Engineer: How can a binder cover exposed hydrophobic side chains while satisfying the polar loops beside them? That is the problem at this site on an HK97 gp10 family phage protein from Burkholderia.

The target sequence is: MIFESKITGDQAVMAHFRAMPDKLRDALRNAIYDDLIKLQRHVVTEKLSSQVLRRKTGTLAASITPYMEFGNPNEIVGVLGANTPYARILEYGGTIAHPGGTAYLIDHGVSTFISNKAAAALAQRLPRTKPHAIPIPEHSYLRSSLADMRQTILDDLQRAAARAMKG

The starting 76-residue minibinder is: DLDRNLPDLPEEIKEDMREGMLRLERILARMDESPEARREAIEELADLFVDEFAGDMSPAERERMRQAVIELLERD

Co-folded model of the target and the binder:
Amino acid sequence: MIFESKITGDQAVMAHFRAMPDKLRDALRNAIYDDLIKLQRHVVTEKLSSQVLRRKTGTLAASITPYMEFGNPNEIVGVLGANTPYARILEYGGTIAHPGGTAYLIDHGVSTFISNKAAAALAQRLPRTKPHAIPIPEHSYLRSSLADMRQTILDDLQRAAARAMKG
Amino acid sequence: DLDRNLPDLPEEIKEDMREGMLRLERILARMDESPEARREAIEELADLFVDEFAGDMSPAERERMRQAVIELLERD
Repeated sequence: MIFESKITGDQAVMAHFRAMPDKLRDALRNAIYDDLIKLQRHVVTEKLSSQVLRRKTGTLAASITPYMEFGNPNEIVGVLGANTPYARILEYGGTIAHPGGTAYLIDHGVSTFISNKAAAALAQRLPRTKPHAIPIPEHSYLRSSLADMRQTILDDLQRAAARAMKG
Repeated sequence: DLDRNLPDLPEEIKEDMREGMLRLERILARMDESPEARREAIEELADLFVDEFAGDMSPAERERMRQAVIELLERD
């Protein structure tokens, strides 16, 4: 049994098999989908939950979607997708180039950043930041979830295949 | 469907997810309506990002992060 995982803005779970009976294919397809549901739960509860009461919305968690792809009959592909436009930068991390222009005040040697709305209300020429880079830490909510559950998924697939082949 | 796929989640989490899904659906529906609607949708997506992942930041730091995410999303 060959098992592959792909990481994009979506997380894919694939099983590749050379020629297989329809009974085996159906059993594995069902098992993969059931495991996508378990994986979705794992992502939501273990990776995207408000563990320190910081997160205010569940938008990314709500966007986690399991589905099966149409494919050639020798492949079974299940995908767990994250459907927000920012899902990729949050999964992998990265650096965003900020064009600068954020106003700030210096008071007793301490810099305090001022929102553009507050800076406009002051109606003053304030110093503004230069272009700079903003790092976003890697959160790996899809890849780490698949890593956590890889053995469980393999065991589930092996059991489903064994049951189908006995019949 | 959350109730079918994830029945064991606490109801507070499910409600939070439902609210987030509705907000996202409204935002994405506007991405293709006009250039102005697309810009507004991108700004709201940046608000979502900051709300979900920058809650401990000061207002000025949140604004810097929001602007950076807007730039990221406009390039895509």

Analyst: The structures here are computed, so every effect on binding is a prediction rather than a measurement. The starting design is our baseline, and mutations carry forward only when a variant improves on it and takes its place.

Engineer: If M17Y is the only difference from the baseline, does binding stay the same?

Analyst: No, it is predicted to fall sharply. M17, in the binder's first helix, rests against target V44, A61 and A62. With tyrosine, no reliable bound arrangement emerges. A rigid ring probably fits poorly where flexible methionine can adapt.

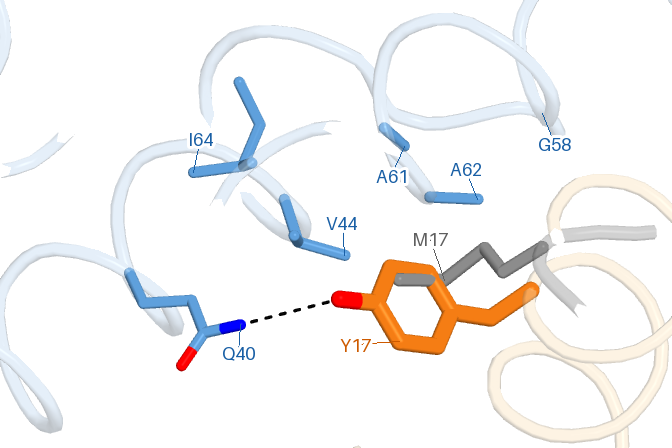
M17Y is shown with the old side chain in gray, the new one in orange and target residues, including V44, A61 and A62, in blue. Only one of the repeated predictions is pictured each time, with dashes for its possible hydrogen bonds; the text counts only contacts that most of the models share.

Engineer: Would swapping the baseline for the F53M variant improve our hit?

Analyst: Yes, a predicted improvement, so F53M carries forward. In a binder loop, F53 lies against target L60, Y86 and L90, whereas methionine only grazes target V52, L90, P137 and H139. Binder L48 and E52 now pack against target Y86, so removing the ring may let its neighbors settle in.

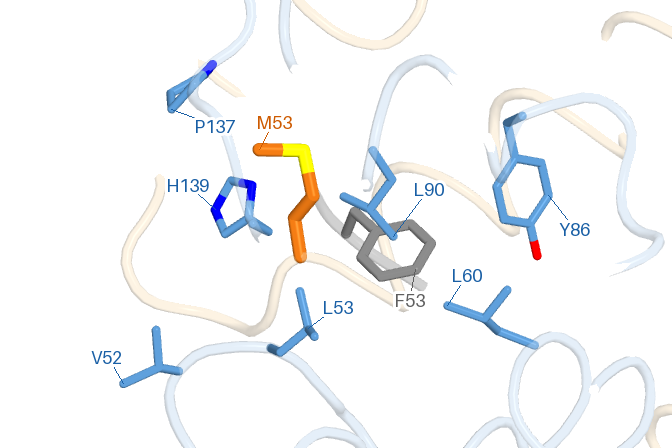
F53M is shown near target L60, Y86, L90 and P137.

Engineer: I'm deciding whether to order D16F/F49I. Does it bind better or worse?

Analyst: Worse, in the prediction. In helix 1, F16 sits more firmly against target K56, T57 and G58 than aspartate does. In helix 2, however, F49 reaches target Y86, L90 and I136, and isoleucine keeps only Y86. The binder also shifts. Losing the ring's reach may outweigh the gain, but the effects cannot be separated.

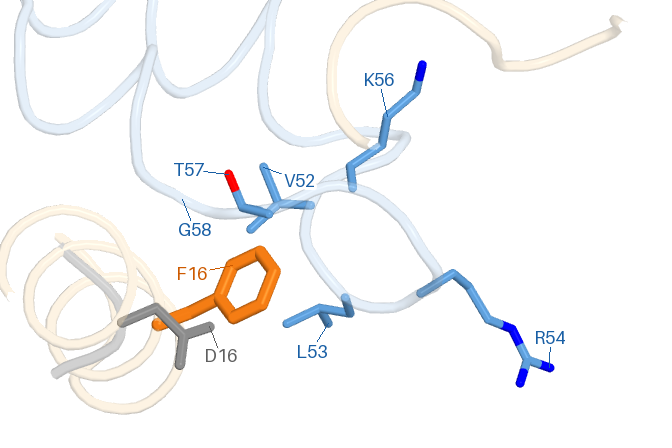
D16F is shown beside target V52, K56, T57 and G58.

Engineer: Verdict on D51W?

Analyst: Predicted to be detrimental. This helix 2 position trades contact with target T57 for contact with target R55. A large indole may be a poor substitute for a carboxylate beside that polar, positively charged loop.

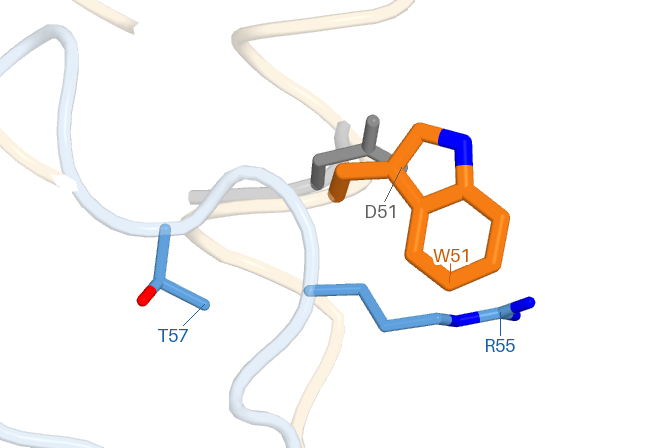
D51W is shown with target R55 and T57.

Engineer: Is L6F/A60Q likely to gain or lose affinity?

Analyst: It is expected to lose affinity. In the binder's opening loop, F6 keeps leucine's contacts with target Q40 and R41 and adds V44, but binder L9 loses that same valine. In helix 3, Q60 leans on target F113, which alanine only skims. The added contacts don't explain the decline.

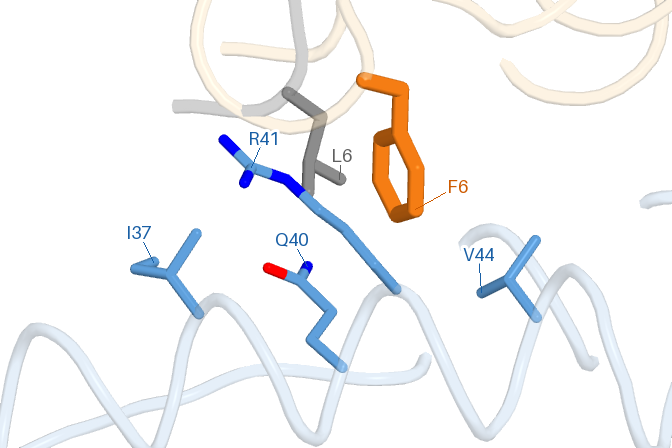
L6F is shown against target Q40, R41 and V44.

Engineer: With M17G as the only change, would binding hold?

Analyst: No, predicted binding drops steeply, with no dependable placement on the target. Glycine removes the side chain covering target V44, A61 and A62, and may also loosen helix 1. Together with tyrosine, this suggests a space that needs filling with the right shape.

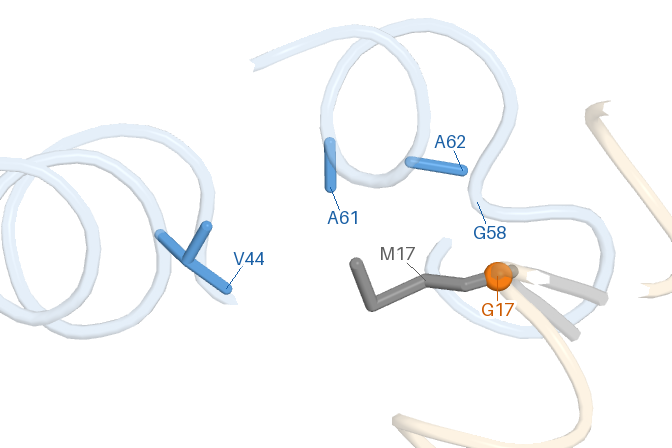
M17G is shown with target V44, G58, A61 and A62.

Engineer: Would switching to D51V/E52K improve our hit?

Analyst: No, it is a large predicted setback, and the bound arrangement is uncertain. In the baseline's second helix, D51 touches target T57, while E52 hydrogen-bonds to target T57, Y86 and the L60 backbone. Lysine cannot accept those bonds, and the pair removes two negative charges beside a basic loop. Either mutation could contribute.

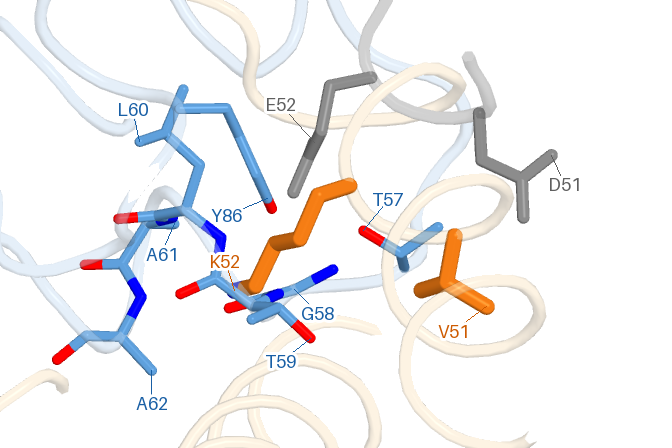
D51V/E52K is laid onto the baseline's pose near target T57, L60 and Y86.

Engineer: Before I order E12L/F49Q, is it better or worse than the baseline?

Analyst: Worse; modelled binding drops. Position 12, in helix 1, has no lasting target contact either way. Q49 keeps target Y86 but gives up L90 and I136, as isoleucine does. That hints at a need for phenylalanine's hydrophobic reach, though neither variant isolates it.

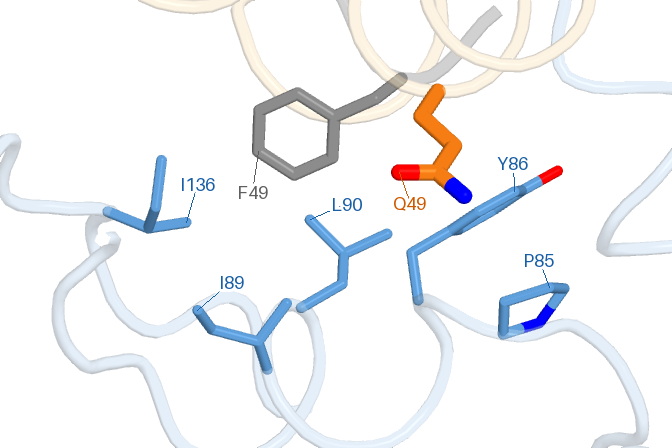
F49Q is shown among target Y86, L90 and I136.

Engineer: What is the verdict on E52Y?

Analyst: Detrimental, as computed. Tyrosine lies against target T57, L60 and L90, but glutamate's hydrogen bonds to T57, Y86 and the L60 backbone disappear. Packing apparently does not make up for leaving those polar groups without their partner.

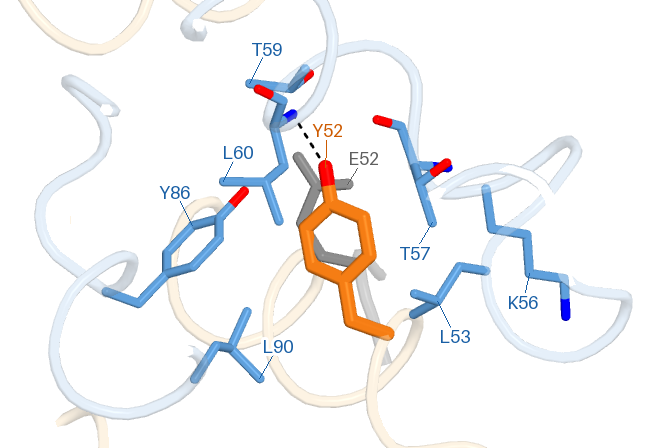
E52Y is shown with target T57, L60, Y86 and L90.

Engineer: Assess whether I13S/L73F gains or loses affinity.

Analyst: Likely neither; predicted affinity holds, and the baseline stays. I13, in helix 1, only brushes target V44, S49 and R54, and serine has no steady contact. In helix 3, F73 meets target P85 just as leucine does. Both positions seem tolerant, unless opposing effects cancel.

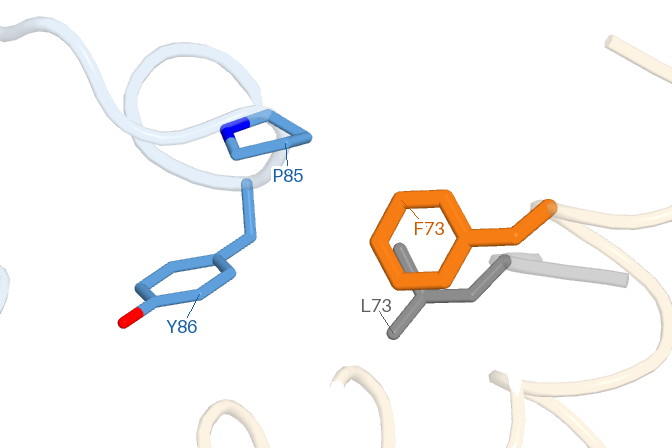
L73F is shown beside target P85 and Y86.

Engineer: If only L48E differs, does binding remain the same?

Analyst: Yes, about the same in the prediction, so it is not kept. In helix 2, glutamate retains leucine's contacts with target T59 and Y86 and adds a hydrogen bond to T59. Binder D16 also gains a salt bridge to target R55. However, binder E52 loses its bonds to target Y86 and the L60 backbone, which may offset the gains.

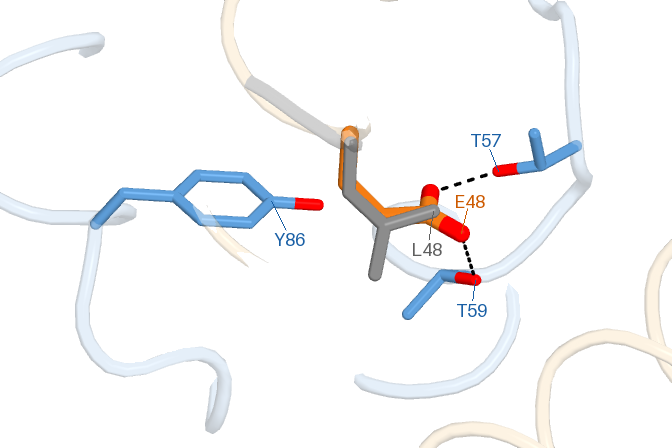
L48E is shown with target T57, T59 and Y86.

Engineer: Would L45N be an upgrade on the baseline?

Analyst: No, a predicted setback. Both side chains reach from helix 2 to target P85, but a polar amide probably suits proline's hydrocarbon ring less well. Binder L28 also loses that proline, and binder E52 loses its hydrogen bond to target Y86.

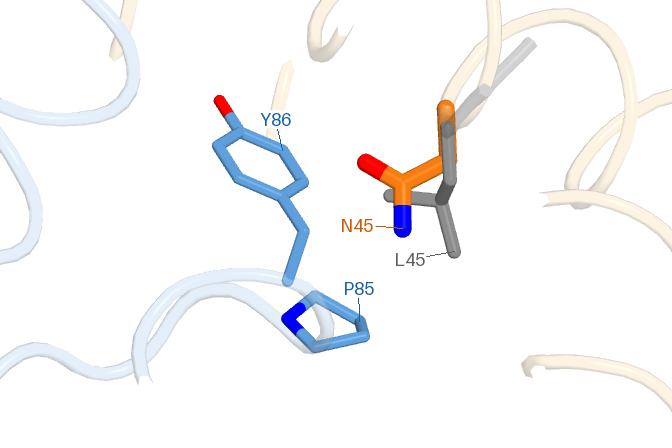
L45N is shown next to target P85 and Y86.

Engineer: I'm considering ordering M21L/L72V. Better or worse?

Analyst: Worse; binding is expected to drop. In helix 1, M21 rests on target A62, which leucine scarcely reaches. In helix 3, L72 spans target I89 and I96, while valine keeps only I96. Both replacements are shorter, so either could cost useful packing.

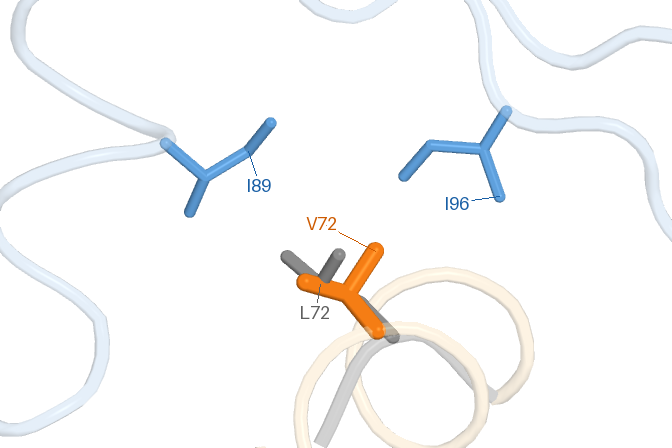
L72V is shown with target I89 and I96.

Engineer: Your verdict on R64Y/L72Y?

Analyst: Predicted to be beneficial, so both join F53M in the baseline. In helix 3, R64 touches only target I134. Y64 adds packing with target H98, T102, F113 and H132, hydrogen-bonds to H132, and bonds through its own backbone to H98. Y72 keeps leucine's partners, target I89 and I96. A ring with a polar tip plausibly suits the histidine-lined patch, but the credit belongs to the pair.

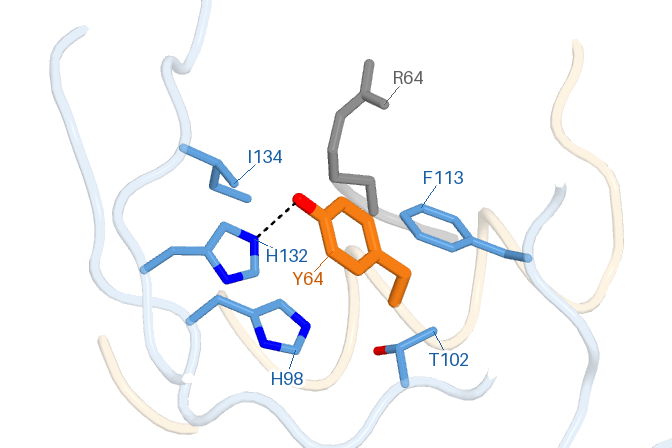
R64Y is shown among target H98, T102, F113, H132 and I134.

Engineer: Is M17W likely to gain or lose affinity?

Analyst: It is predicted to lose affinity. Tryptophan keeps target V44 and A62 but loses A61, and binder L9 comes away from target V44. As with tyrosine and glycine, the likely problem is a poorer fit than methionine's slender chain provides.

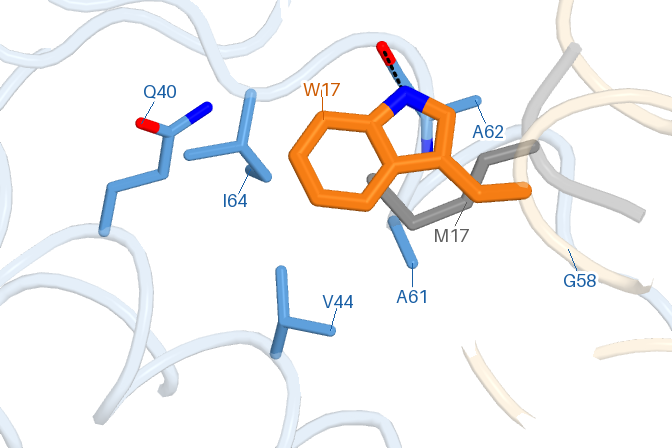
M17W is shown near target V44, A61 and A62.

Engineer: If D51L/Y64T is the only difference, is binding unchanged?

Analyst: No, computed binding decreases. Binder position 51 exchanges target K56 for T57. T64 keeps only target I134, giving up tyrosine's wider packing and hydrogen bonds. That fits a role for the ring, although losing D51 may also matter.

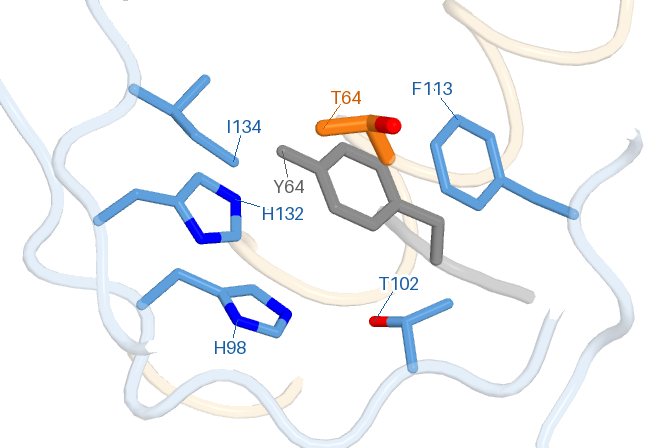
Y64T is shown with target H98, F113, H132 and I134.

Engineer: Would replacing the baseline with E52I/A68Q improve our hit?

Analyst: No, it is a major predicted setback, and the binder shifts position. I52 touches target K56, T57 and L90, but E52's hydrogen bonds with the backbones of target R54 and L60 are gone. In helix 3, A68 fits against target I96 and H98, while glutamine keeps only I96. Lost polar anchoring and crowding are both plausible causes.

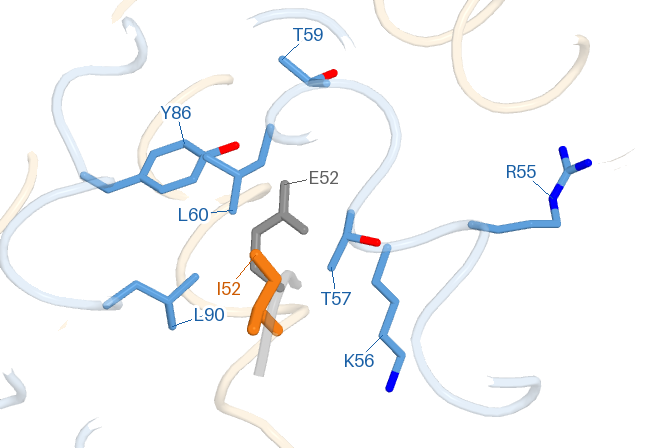
E52I is shown near target K56, T57, L60 and L90.

Engineer: I'm weighing an order for V69A. Does it bind better or worse?

Analyst: Better; predicted binding improves, and V69A is kept. Either side chain in helix 3 only grazes target I96, so direct contacts don't explain it. Elsewhere, binder G20 gains a hydrogen bond from its backbone to target T59 and binder E52 regains its bond to target Y86, while some packing is lost. Alanine may let the helices settle differently.

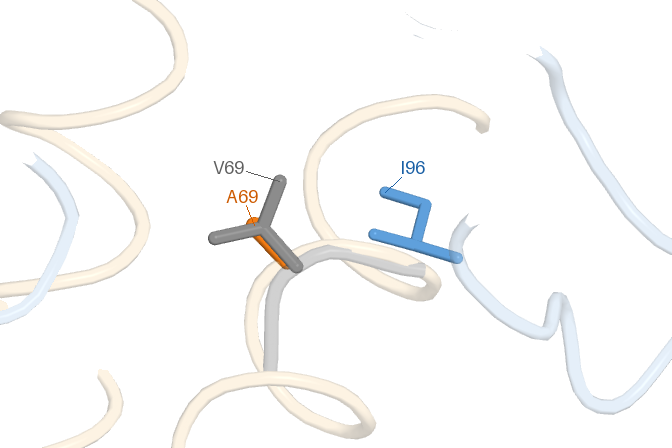
V69A is shown beside target I96.

Engineer: Which design comes out best overall?

Analyst: The one carrying F53M/R64Y/V69A/L72Y. It is predicted to bind far better than the start, with a confidently modelled interface.

Its sequence is: DLDRNLPDLPEEIKEDMREGMLRLERILARMDESPEARREAIEELADLFVDEMAGDMSPAEREYMRQAAIEYLERD

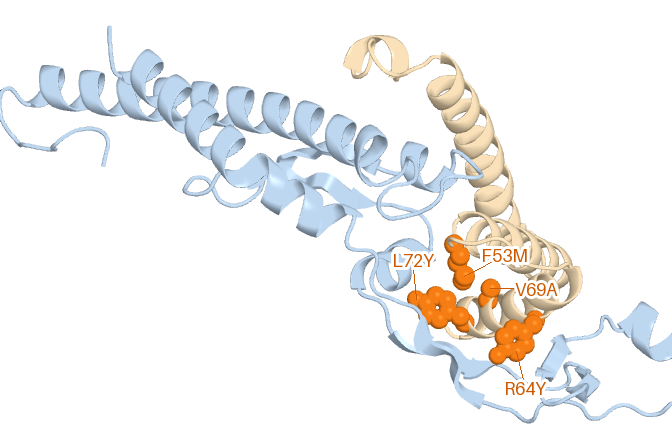
The final complex shows the target in pale blue, the binder in pale orange and the F53M/R64Y/V69A/L72Y side chains as orange spheres.

Engineer: So what does this target want from a binder?

Analyst: The predictions favor well-fitted hydrophobic side chains around a polar anchor. Binder E52 supplies that anchor, hydrogen-bonding to target Y86 and the L60 backbone. Around it, flexible M17 covers target V44, A61 and A62, nonpolar L45 meets target P85, and aromatic F49 spans target Y86, I89 and L90. In helix 3, they favor Y64 against target H98, F113 and H132, together with Y72 on target I89 and I96. Support for F49 and both binder tyrosines comes only from paired mutations.

More bulk is not always favored: methionine is preferred to phenylalanine at binder position 53, and alanine to valine at 69. The predictions argue against rings or glycine at binder position 17, asparagine at 45, tryptophan at 51 and giving up the carboxylate at 52, and more tentatively against shorter side chains at 49, 64 and 72.